# Design review: a minibinder against an archaeal dUTPase

A tryptophan, its broad indole ring offered from a β-strand, was the most distinctive residue of this site. Around it lay a second tryptophan, a tyrosine and several charged side chains. The target was deoxyuridine 5'-triphosphate nucleotidohydrolase (dUTPase) from Archaeoglobales, and the binder was a helical miniprotein of 66 residues.

Target sequence: MCVLTSSEIKERIERDGLIRDYIDLDVQLQPNGFDCTLRSIARIRGVGRVDFDNKERKIPEVEEIDFQNWVYLPRGVYRAYINEVIKLSDDLMAIGRPRSSIVRCGANILTAVWDAGYEGRSEVSLVVYNDLGLWLKRNARIMQLIFLRLKSKTNIYSGIYKYENI

Starting binder: SEEERTNRELLQGVRQADVLVRESENGDLELAESAYDQVERRGGDTPDGRRARALARSLLAYARRR

Here is the predicted structure of the unmutated complex.
Amino acid sequence: MCVLTSSEIKERIERDGLIRDYIDLDVQLQPNGFDCTLRSIARIRGVGRVDFDNKERKIPEVEEIDFQNWVYLPRGVYRAYINEVIKLSDDLMAIGRPRSSIVRCGANILTAVWDAGYEGRSEVSLVVYNDLGLWLKRNARIMQLIFLRLKSKTNIYSGIYKYENI
Amino acid sequence: SEEERTNRELLQGVRQADVLVRESENGDLELAESAYDQVERRGGDTPDGRRARALARSLLAYARRR
């Protein structure tokens, strides 16, 4: 089967270091996924460029929003940073989805795919659609990762985001 | 201006925190404290900034009494 269960995720954490820097494993483990937690939030500052071969790519700078416990986020698009470091072996990939609480509050978590061999403290987009905004707490569970077992081993991720934010 | 926009957003946040804290059975002291902290850290001397600070102080006092 391709999707890791709660116990299989726990085994991979112990055996391979699949996820580290989590807050409370028992709370964050889900039946078929793992809930990642909010470390920090930033505003996106600048224009980006995206091309075919990445020779002209420009990722905009960010401005971190300073907060202690709770942060108010008016409608907008933000870069969110998770606490957890994800380390995928050459036989696993992952995808992420917002927690239903985030969706129900009128927000979304936009992610890329986590490729086999990726290791890093991941960044995602948080989009607040709600005109009344969103109050979000540091360490809130914001996104569930689902881990997919590859049919066979593959070459590992070697992109510029490997080892990000470690 | 950037400062005016920032303080308008701070006021909006405090107003939404006020709704949440007053609806809370327990007064939600942590949220009231966070709203106050954000206004103190980021707020300026604009009309919206002064309103946000006044409301945040009132909200914090309310939450502490609960």

Every structure and every effect on binding here came from a prediction model, so each is presumably a fair guess, but none was measured.

At the start, the binder's first helix lay against target Tyr72, Pro74, Leu132 and Trp135, while its second met Trp70, Val71, Trp135 and Asp66. Each trial edited the working design, meaning the best binder up to that point, and was compared with it.

## Helix 1 at Tyr72 and Trp135

Trial 1 put alanine in place of Gly13, whose backbone hydrogen-bonded to target Trp135, and lysine in place of Arg41, which formed a salt bridge with target Asp66. The pair scored below the working design and was dropped. Both interactions survived and Ala13 packed against target Tyr72, but binder Gln38 moved from target Trp70 and Val71 to the Asp66 backbone, and binder Glu2 lost its salt bridge. The added methyl may have shifted the helices, though neither edit was tested alone.

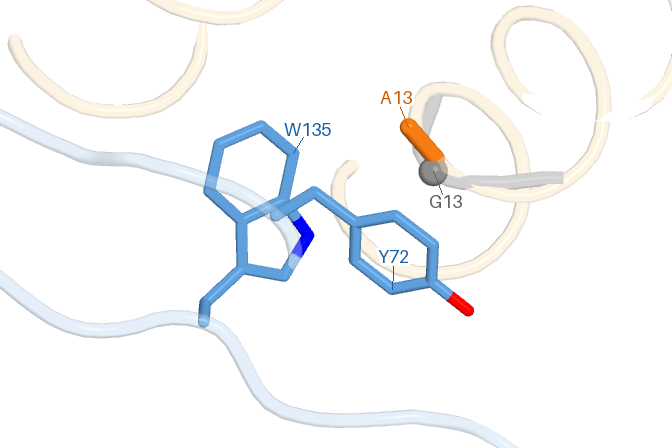
Alanine in place of Gly13 beside target Tyr72 and Trp135, with the old side chain gray, the new one orange and the target's residues blue. Dashes in these pictures mark polar contacts in a single prediction; a bond that most other predictions lack is treated as absent in the text.

Trial 2 combined tyrosine in place of Glu2, lysine in place of Gln12 and leucine in place of Ala35. Glu2 had paired with target Arg45, Gln12 had hydrogen-bonded to target Tyr72 and the Asp131 backbone, and Ala35 had rested on target Trp135. The calculation strongly disfavored the variant. No reliable binding pose emerged, perhaps because leucine did not fit where alanine had met the indole, although the other edits could have contributed.

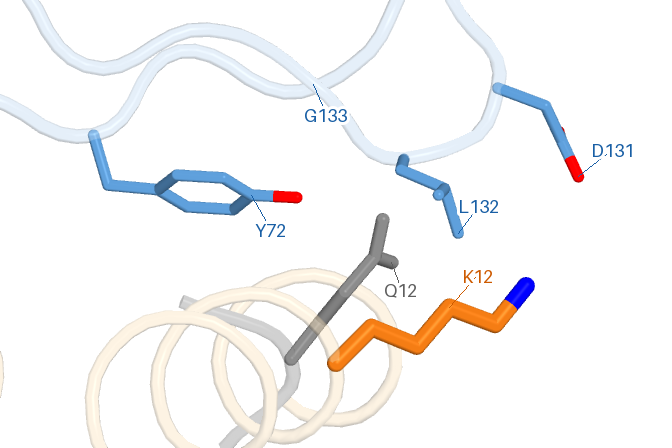
Lysine in place of Gln12, near target Tyr72, Asp131 and Leu132.

In trial 3, threonine went in place of Gln16, which had lain against target Tyr72 and Leu132. This was expected to be a stronger binder and became the working design. Thr16 hydrogen-bonded to target Trp135, while binder Gly13 lost its bond to that residue and binder Gln38 left target Val71. A short side chain bearing a hydroxyl may have given the indole a better-placed partner.

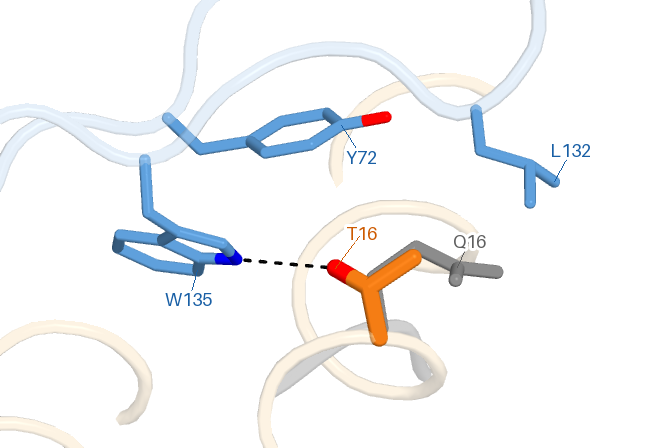
Threonine in place of Gln16, among target Tyr72, Leu132 and Trp135.

## The Asp66 loop and the aromatic center

Trial 4 placed lysine in place of Arg41, the partner of target Asp66, and tyrosine in place of Arg42, which had sat near the like charge of target Arg43. The combination was computed to be favorable, and both edits were carried forward. Lys41 kept the salt bridge and packed against Asp66, while Tyr42 lay on target Ile65 and hydrogen-bonded to the Asp66 backbone. Binder Gln38 switched its bond from the backbone of target Trp70 to that of Tyr72. Exchanging repulsion for packing was a plausible reason, but this trial could not separate the edits.

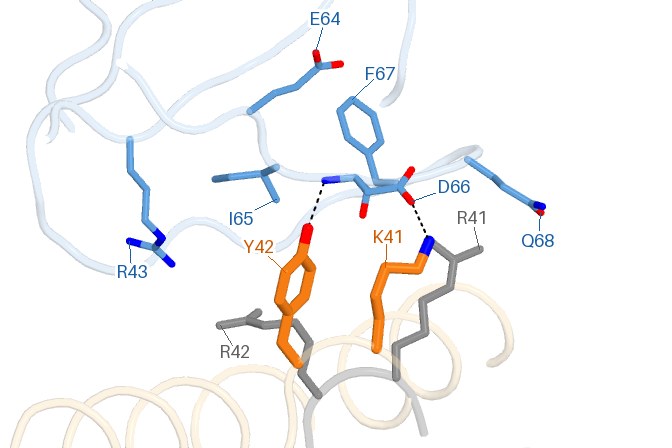
Tyrosine in place of Arg42 and lysine in place of Arg41, by target Arg43, Ile65 and Asp66.

Trial 5 brought phenylalanine in place of Gln12, alanine in place of Gly13 and glutamate in place of Leu31. Gln12 had bonded to target Tyr72 and Asp131, Gly13 had grazed target Tyr72 and Trp135, and Leu31 had contacted both target tryptophans. The result scored far below the working design. The model could not place it with confidence. Burying a carboxylate against the indoles was one likely cost, and losing the glutamine's hydrogen bonds another.

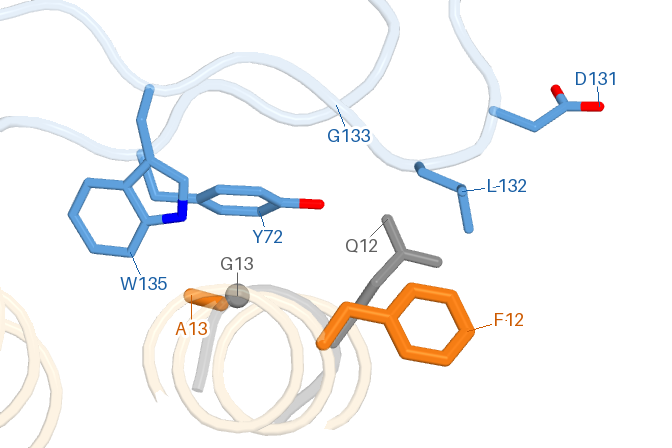
Phenylalanine in place of Gln12 and alanine in place of Gly13, near target Tyr72, Asp131 and Trp135.

Trial 6 tested arginine in place of Tyr42, which had engaged target Ile65 and the Asp66 backbone. The calculation disfavored this reversion, so tyrosine stayed. Arg42 lost both contacts and again approached target Arg43. With Lys41 held constant, the comparison showed that tyrosine mattered in its own right, probably through its contacts and the relief of charge repulsion.

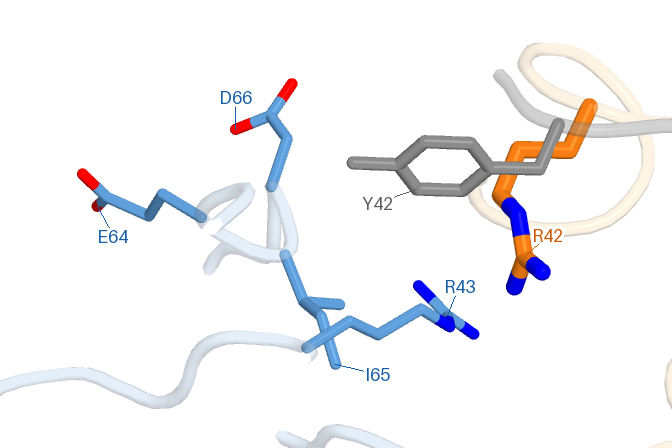
Arginine in place of Tyr42, beside target Arg43, Ile65 and Asp66.

Trial 7 used isoleucine in place of Thr16, the hydrogen-bond partner of target Trp135. It scored about level with the working design, which kept threonine. Ile16 packed against target Tyr72 and Leu132, binder Gly13 regained its bond to Trp135, and several helix 2 contacts shifted. These gains apparently made up for the missing hydroxyl.

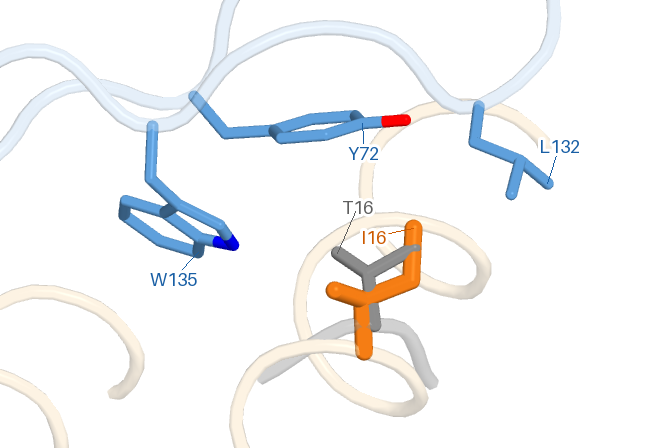
Isoleucine in place of Thr16, with target Tyr72, Leu132 and Trp135.

## Helix 2 from Trp70 to Ile65

In trial 8, alanine stood in place of Leu31, which had spanned target Trp70 and Trp135. The variant was expected to be a weaker binder. Ala31 only brushed Trp70, suggesting that the position needed enough nonpolar bulk to reach both rings.

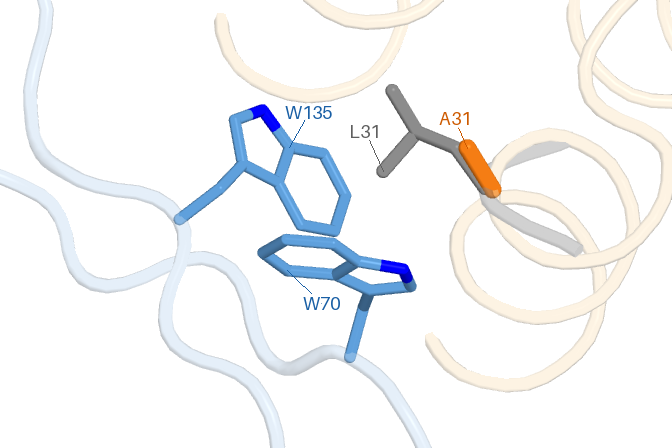
Alanine in place of Leu31, facing target Trp70 and Trp135.

Trial 9 joined leucine in place of Ala17, leucine in place of Ser34 and lysine in place of Tyr42. Ala17 had touched target Trp135, Ser34 had packed against target Trp70 and bonded to its backbone, and Tyr42 had held target Ile65 and Asp66. Together the edits were computed to be highly unfavorable. No dependable pose was found. The leucines may have crowded the tryptophans, and lysine would have restored a positive charge near target Arg43.

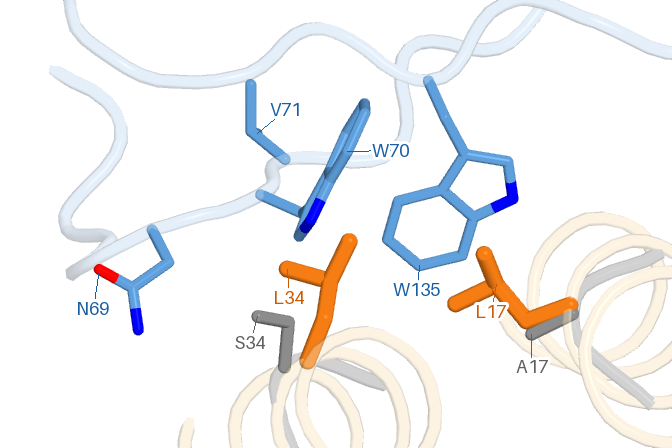
Leucine in place of both Ser34 and Ala17, laid onto the earlier design's pose near target Trp70 and Trp135.

Trial 10 put arginine in place of Tyr42, leucine in place of Gly43 and lysine in place of Arg53. Tyr42 had contacted target Ile65 and Asp66, whereas Gly43, in a binder loop, and Arg53, in helix 3, had no lasting contact. The set scored below the working design. Arg42 again lay near target Arg43 and the other new residues found no steady partner, so the cause was probably the same as in trial 6.

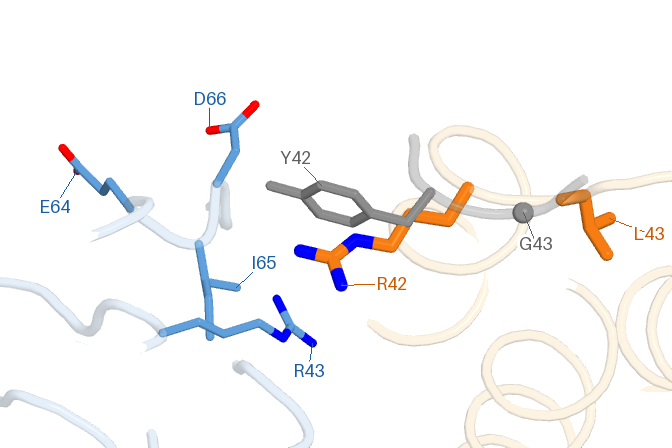
Arginine in place of Tyr42 and leucine in place of Gly43, with target Arg43, Ile65 and Asp66.

Trial 11 tried alanine in place of Ser34, which had both packed against target Trp70 and hydrogen-bonded to its backbone. The edit was computed to be unfavorable. Ala34 kept the packing without the bond, and binder Gln12 gained a contact with target Leu132. The serine hydroxyl therefore seemed useful as a partner for the strand's backbone.

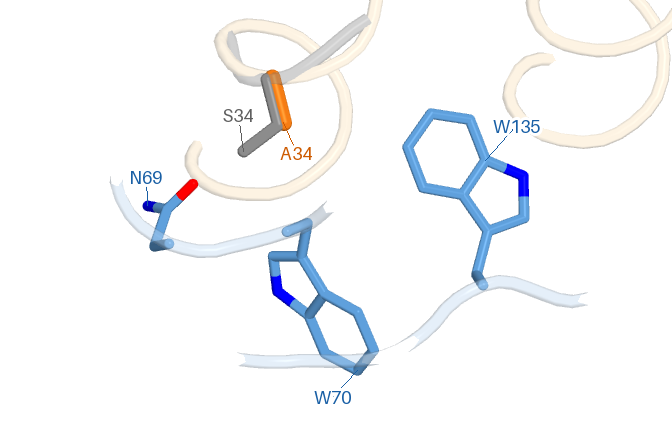
Alanine in place of Ser34, next to target Asn69, Trp70 and Trp135.

## The Asp131 loop and the Tyr72 strand

Trial 12 introduced aspartate in place of Glu2, arginine in place of Gln12 and glutamate in place of Arg50. Glu2 by then only skimmed target Arg45, Gln12 bonded to target Tyr72 and the Asp131 backbone, and Arg50 in helix 3 had no steady contact. The calculation favored the variant, and all three edits entered the working design. Arg12 gave up the Tyr72 bond, kept the backbone bond and added a salt bridge to Asp131. Binder Asp37 and Gln38 gained packing against target Gln68 and Tyr72, respectively. Since Asp2 and Glu50 made no stable contact, the salt bridge was the likeliest explanation, though it was not isolated.

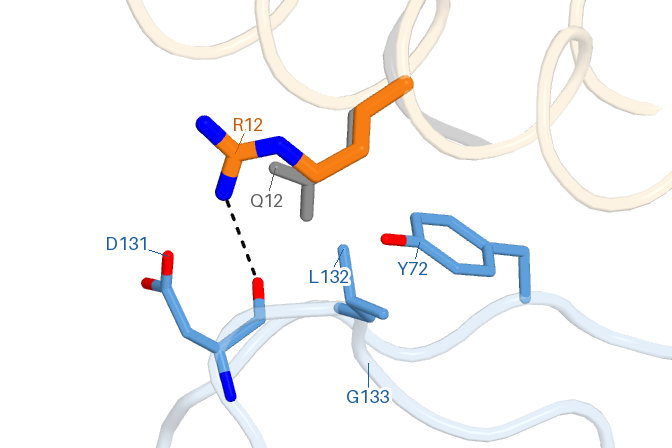
Arginine in place of Gln12, near target Tyr72, Asp131 and Leu132.

Trial 13 paired alanine in place of Arg12, the partner of target Asp131, with glycine in place of Ala17, which had sat on target Trp135. A much weaker binder was expected. Ala12 touched target Tyr72 instead of Asp131, and Gly17 hardly reached the indole. Binder Leu20 gained contact with Trp135, but binder Gln38 lost its hold on Tyr72. The missing salt bridge, the missing methyl and glycine's poor helix propensity could all have contributed.

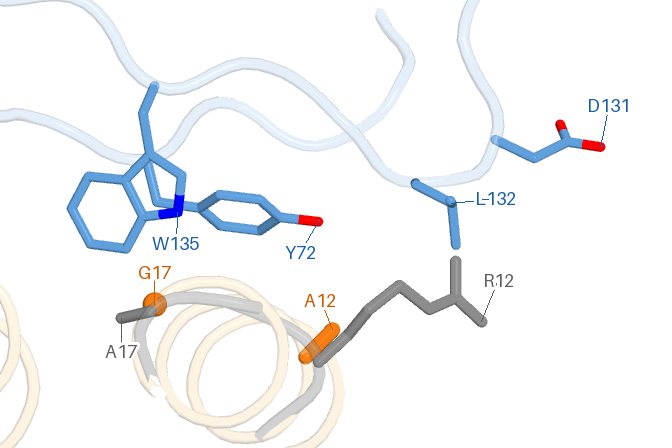
Alanine in place of Arg12 and glycine in place of Ala17, with target Tyr72, Asp131 and Trp135.

Trial 14 set glutamine in place of Glu9, which had leaned on target Pro74, and asparagine in place of Gln38, which had packed against target Tyr72 and bonded to its backbone. This scored far below the working design. Gln9 still met Pro74, but Asn38 scarcely reached Tyr72, and binder Asp37 and Tyr42 lost their packing against target Gln68 and Ile65. Shortening the amide side chain by one methylene may have loosened that stretch of helix 2, although the lost charge at position 9 could also have counted.

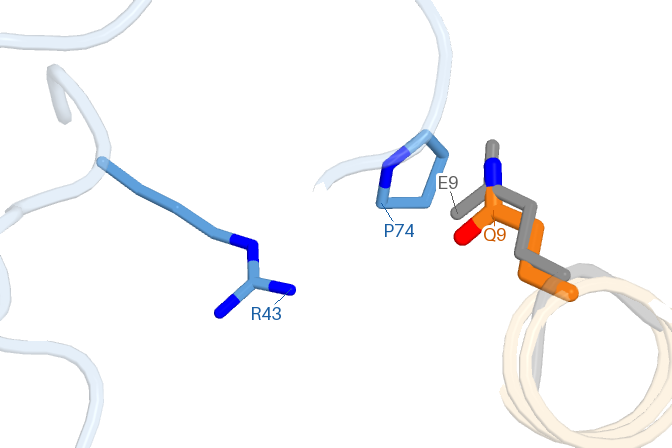
Glutamine in place of Glu9, by target Arg43 and Pro74.

## The tryptophan pair and the charged rim

Trial 15 combined leucine in place of Gly13, tryptophan in place of Leu20 and aspartate in place of Ser34. Gly13 had lightly touched target Tyr72 and Trp135, Leu20 had just reached Trp135, and Ser34 had bonded to and packed against target Trp70. The calculation heavily disfavored the set. It yielded no trustworthy pose, so crowding near the rings and an ill-matched charge beside the Trp70 backbone remained only possible explanations.

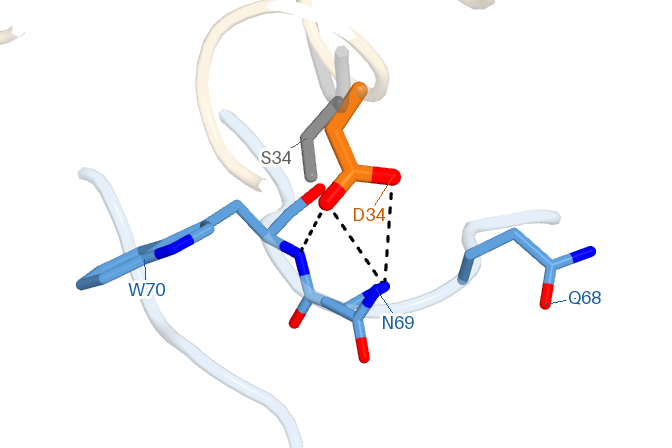
Aspartate in place of Ser34, near target Gln68, Asn69 and Trp70.

Trial 16 had glycine in place of Glu9, glutamate in place of Arg12 and methionine in place of Tyr42. The old residues had contacted target Pro74, Asp131 and the Ile65–Asp66 segment, respectively. The edits were computed to be very unfavorable. Gly9 and Met42 made only glancing contacts, and Glu12 lay against target Tyr72, presumably repelled by Asp131. New links from binder Asp2 to target Arg45 and from binder Thr6 to target Arg43 evidently did not compensate.

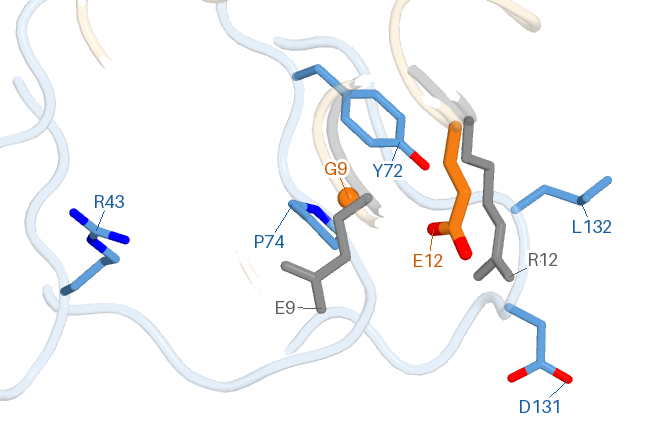
Glutamate in place of Arg12 and glycine in place of Glu9, among target Arg43, Tyr72, Pro74 and Asp131.

Trial 17 tested valine in place of Gln38, which had held target Tyr72 through packing and a backbone hydrogen bond. This single edit scored far below the working design. Val38 merely grazed target Trp70, and binder Asp37 and Tyr42 lost the same packing as in trial 14. Taken with the asparagine variant, this suggested that the position needed both glutamine's reach and its polar tip.

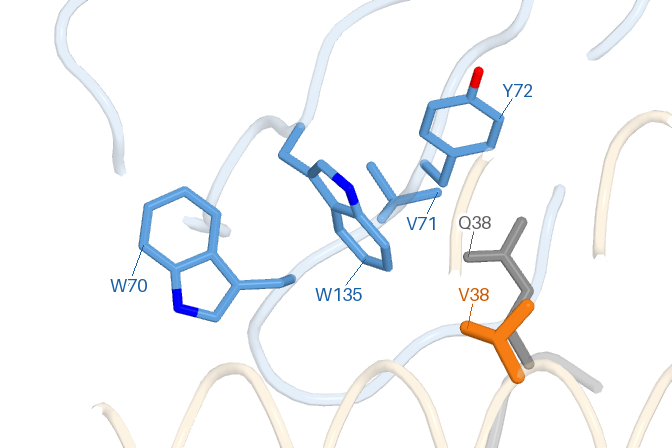
Valine in place of Gln38, with target Trp70, Val71, Tyr72 and Trp135.

In trial 18, threonine went in place of Ala17, whose methyl had rested on target Trp135. The design was expected to be a far weaker binder. The model could not settle on a pose, which suggested too little room against the indole for a branched, polar side chain.

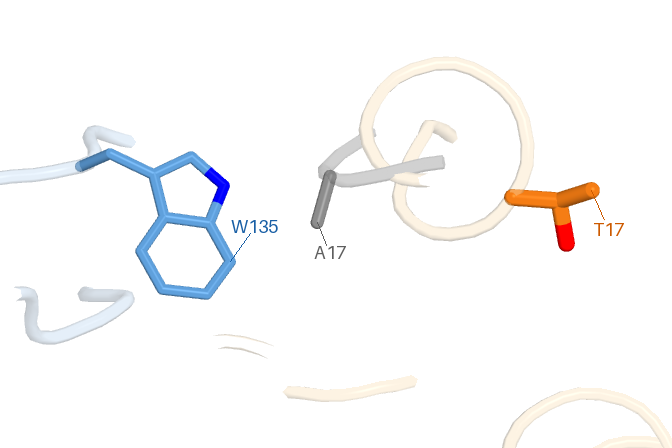
Threonine in place of Ala17, laid onto the earlier design's pose beside target Trp135.

Trial 19 put asparagine in place of Arg12, methionine in place of Lys41 and glutamine in place of Tyr42. Arg12 and Lys41 had formed salt bridges with target Asp131 and Asp66, and Tyr42 had engaged target Ile65 and Asp66. The variant was strongly disfavored by the calculation. Met41 still packed against Asp66, but Asn12 and Gln42 made only faint contacts, and binder Asp37 left target Gln68. Losing the salt bridges and the aromatic ring together probably loosened both flanks.

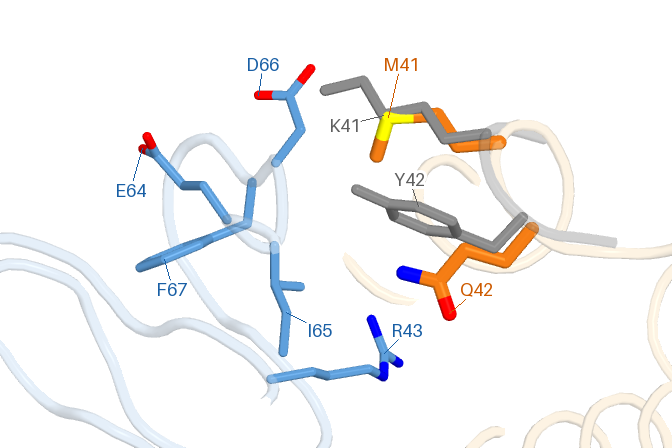
Glutamine in place of Tyr42 and methionine in place of Lys41, by target Arg43, Ile65 and Asp66.

## The whole interface

The best design was the one from trial 12, which scored far above the start and had a confidently predicted interface. It carried Thr16 from trial 3, Lys41 and Tyr42 from trial 4, and Asp2, Arg12 and Glu50 from trial 12.

Final binder: SDEERTNRELLRGVRTADVLVRESENGDLELAESAYDQVEKYGGDTPDGERARALARSLLAYARRR

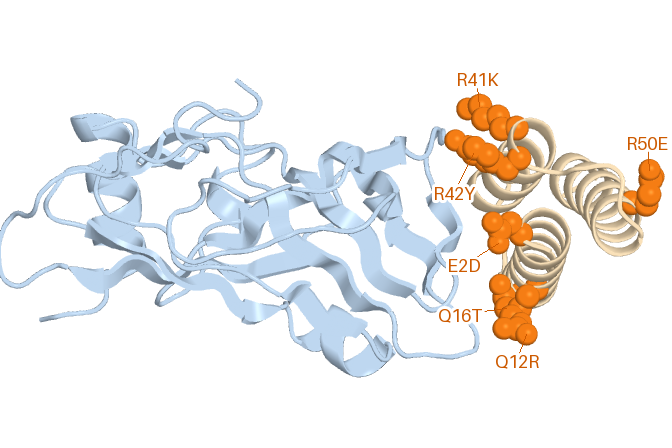
The whole final complex, with the target pale blue, the binder pale orange and side chains that differ from the start as orange spheres.

The predictions favored a close nonpolar fit around the target's tryptophans: alanine at binder position 17 against Trp135, and leucine at 31 reaching both Trp70 and Trp135. Small residues also seemed preferable at 13 and 35, though larger ones were tried there only in combination. At 16, threonine and isoleucine served about equally. Along the target strand, the calculation favored polar side chains able to reach its backbone, with serine at 34 for Trp70 and especially glutamine at 38 for Tyr72.

At the rim, the favored design set arginine at 12 against target Asp131, a positive side chain at 41 against target Asp66, and tyrosine at 42 over target Ile65; only the tyrosine was tested by a single edit. The predictions argued against a positive charge at 42 near target Arg43, a larger residue at 17, a shorter one at 31 or 38, and removal of the hydroxyl at 34.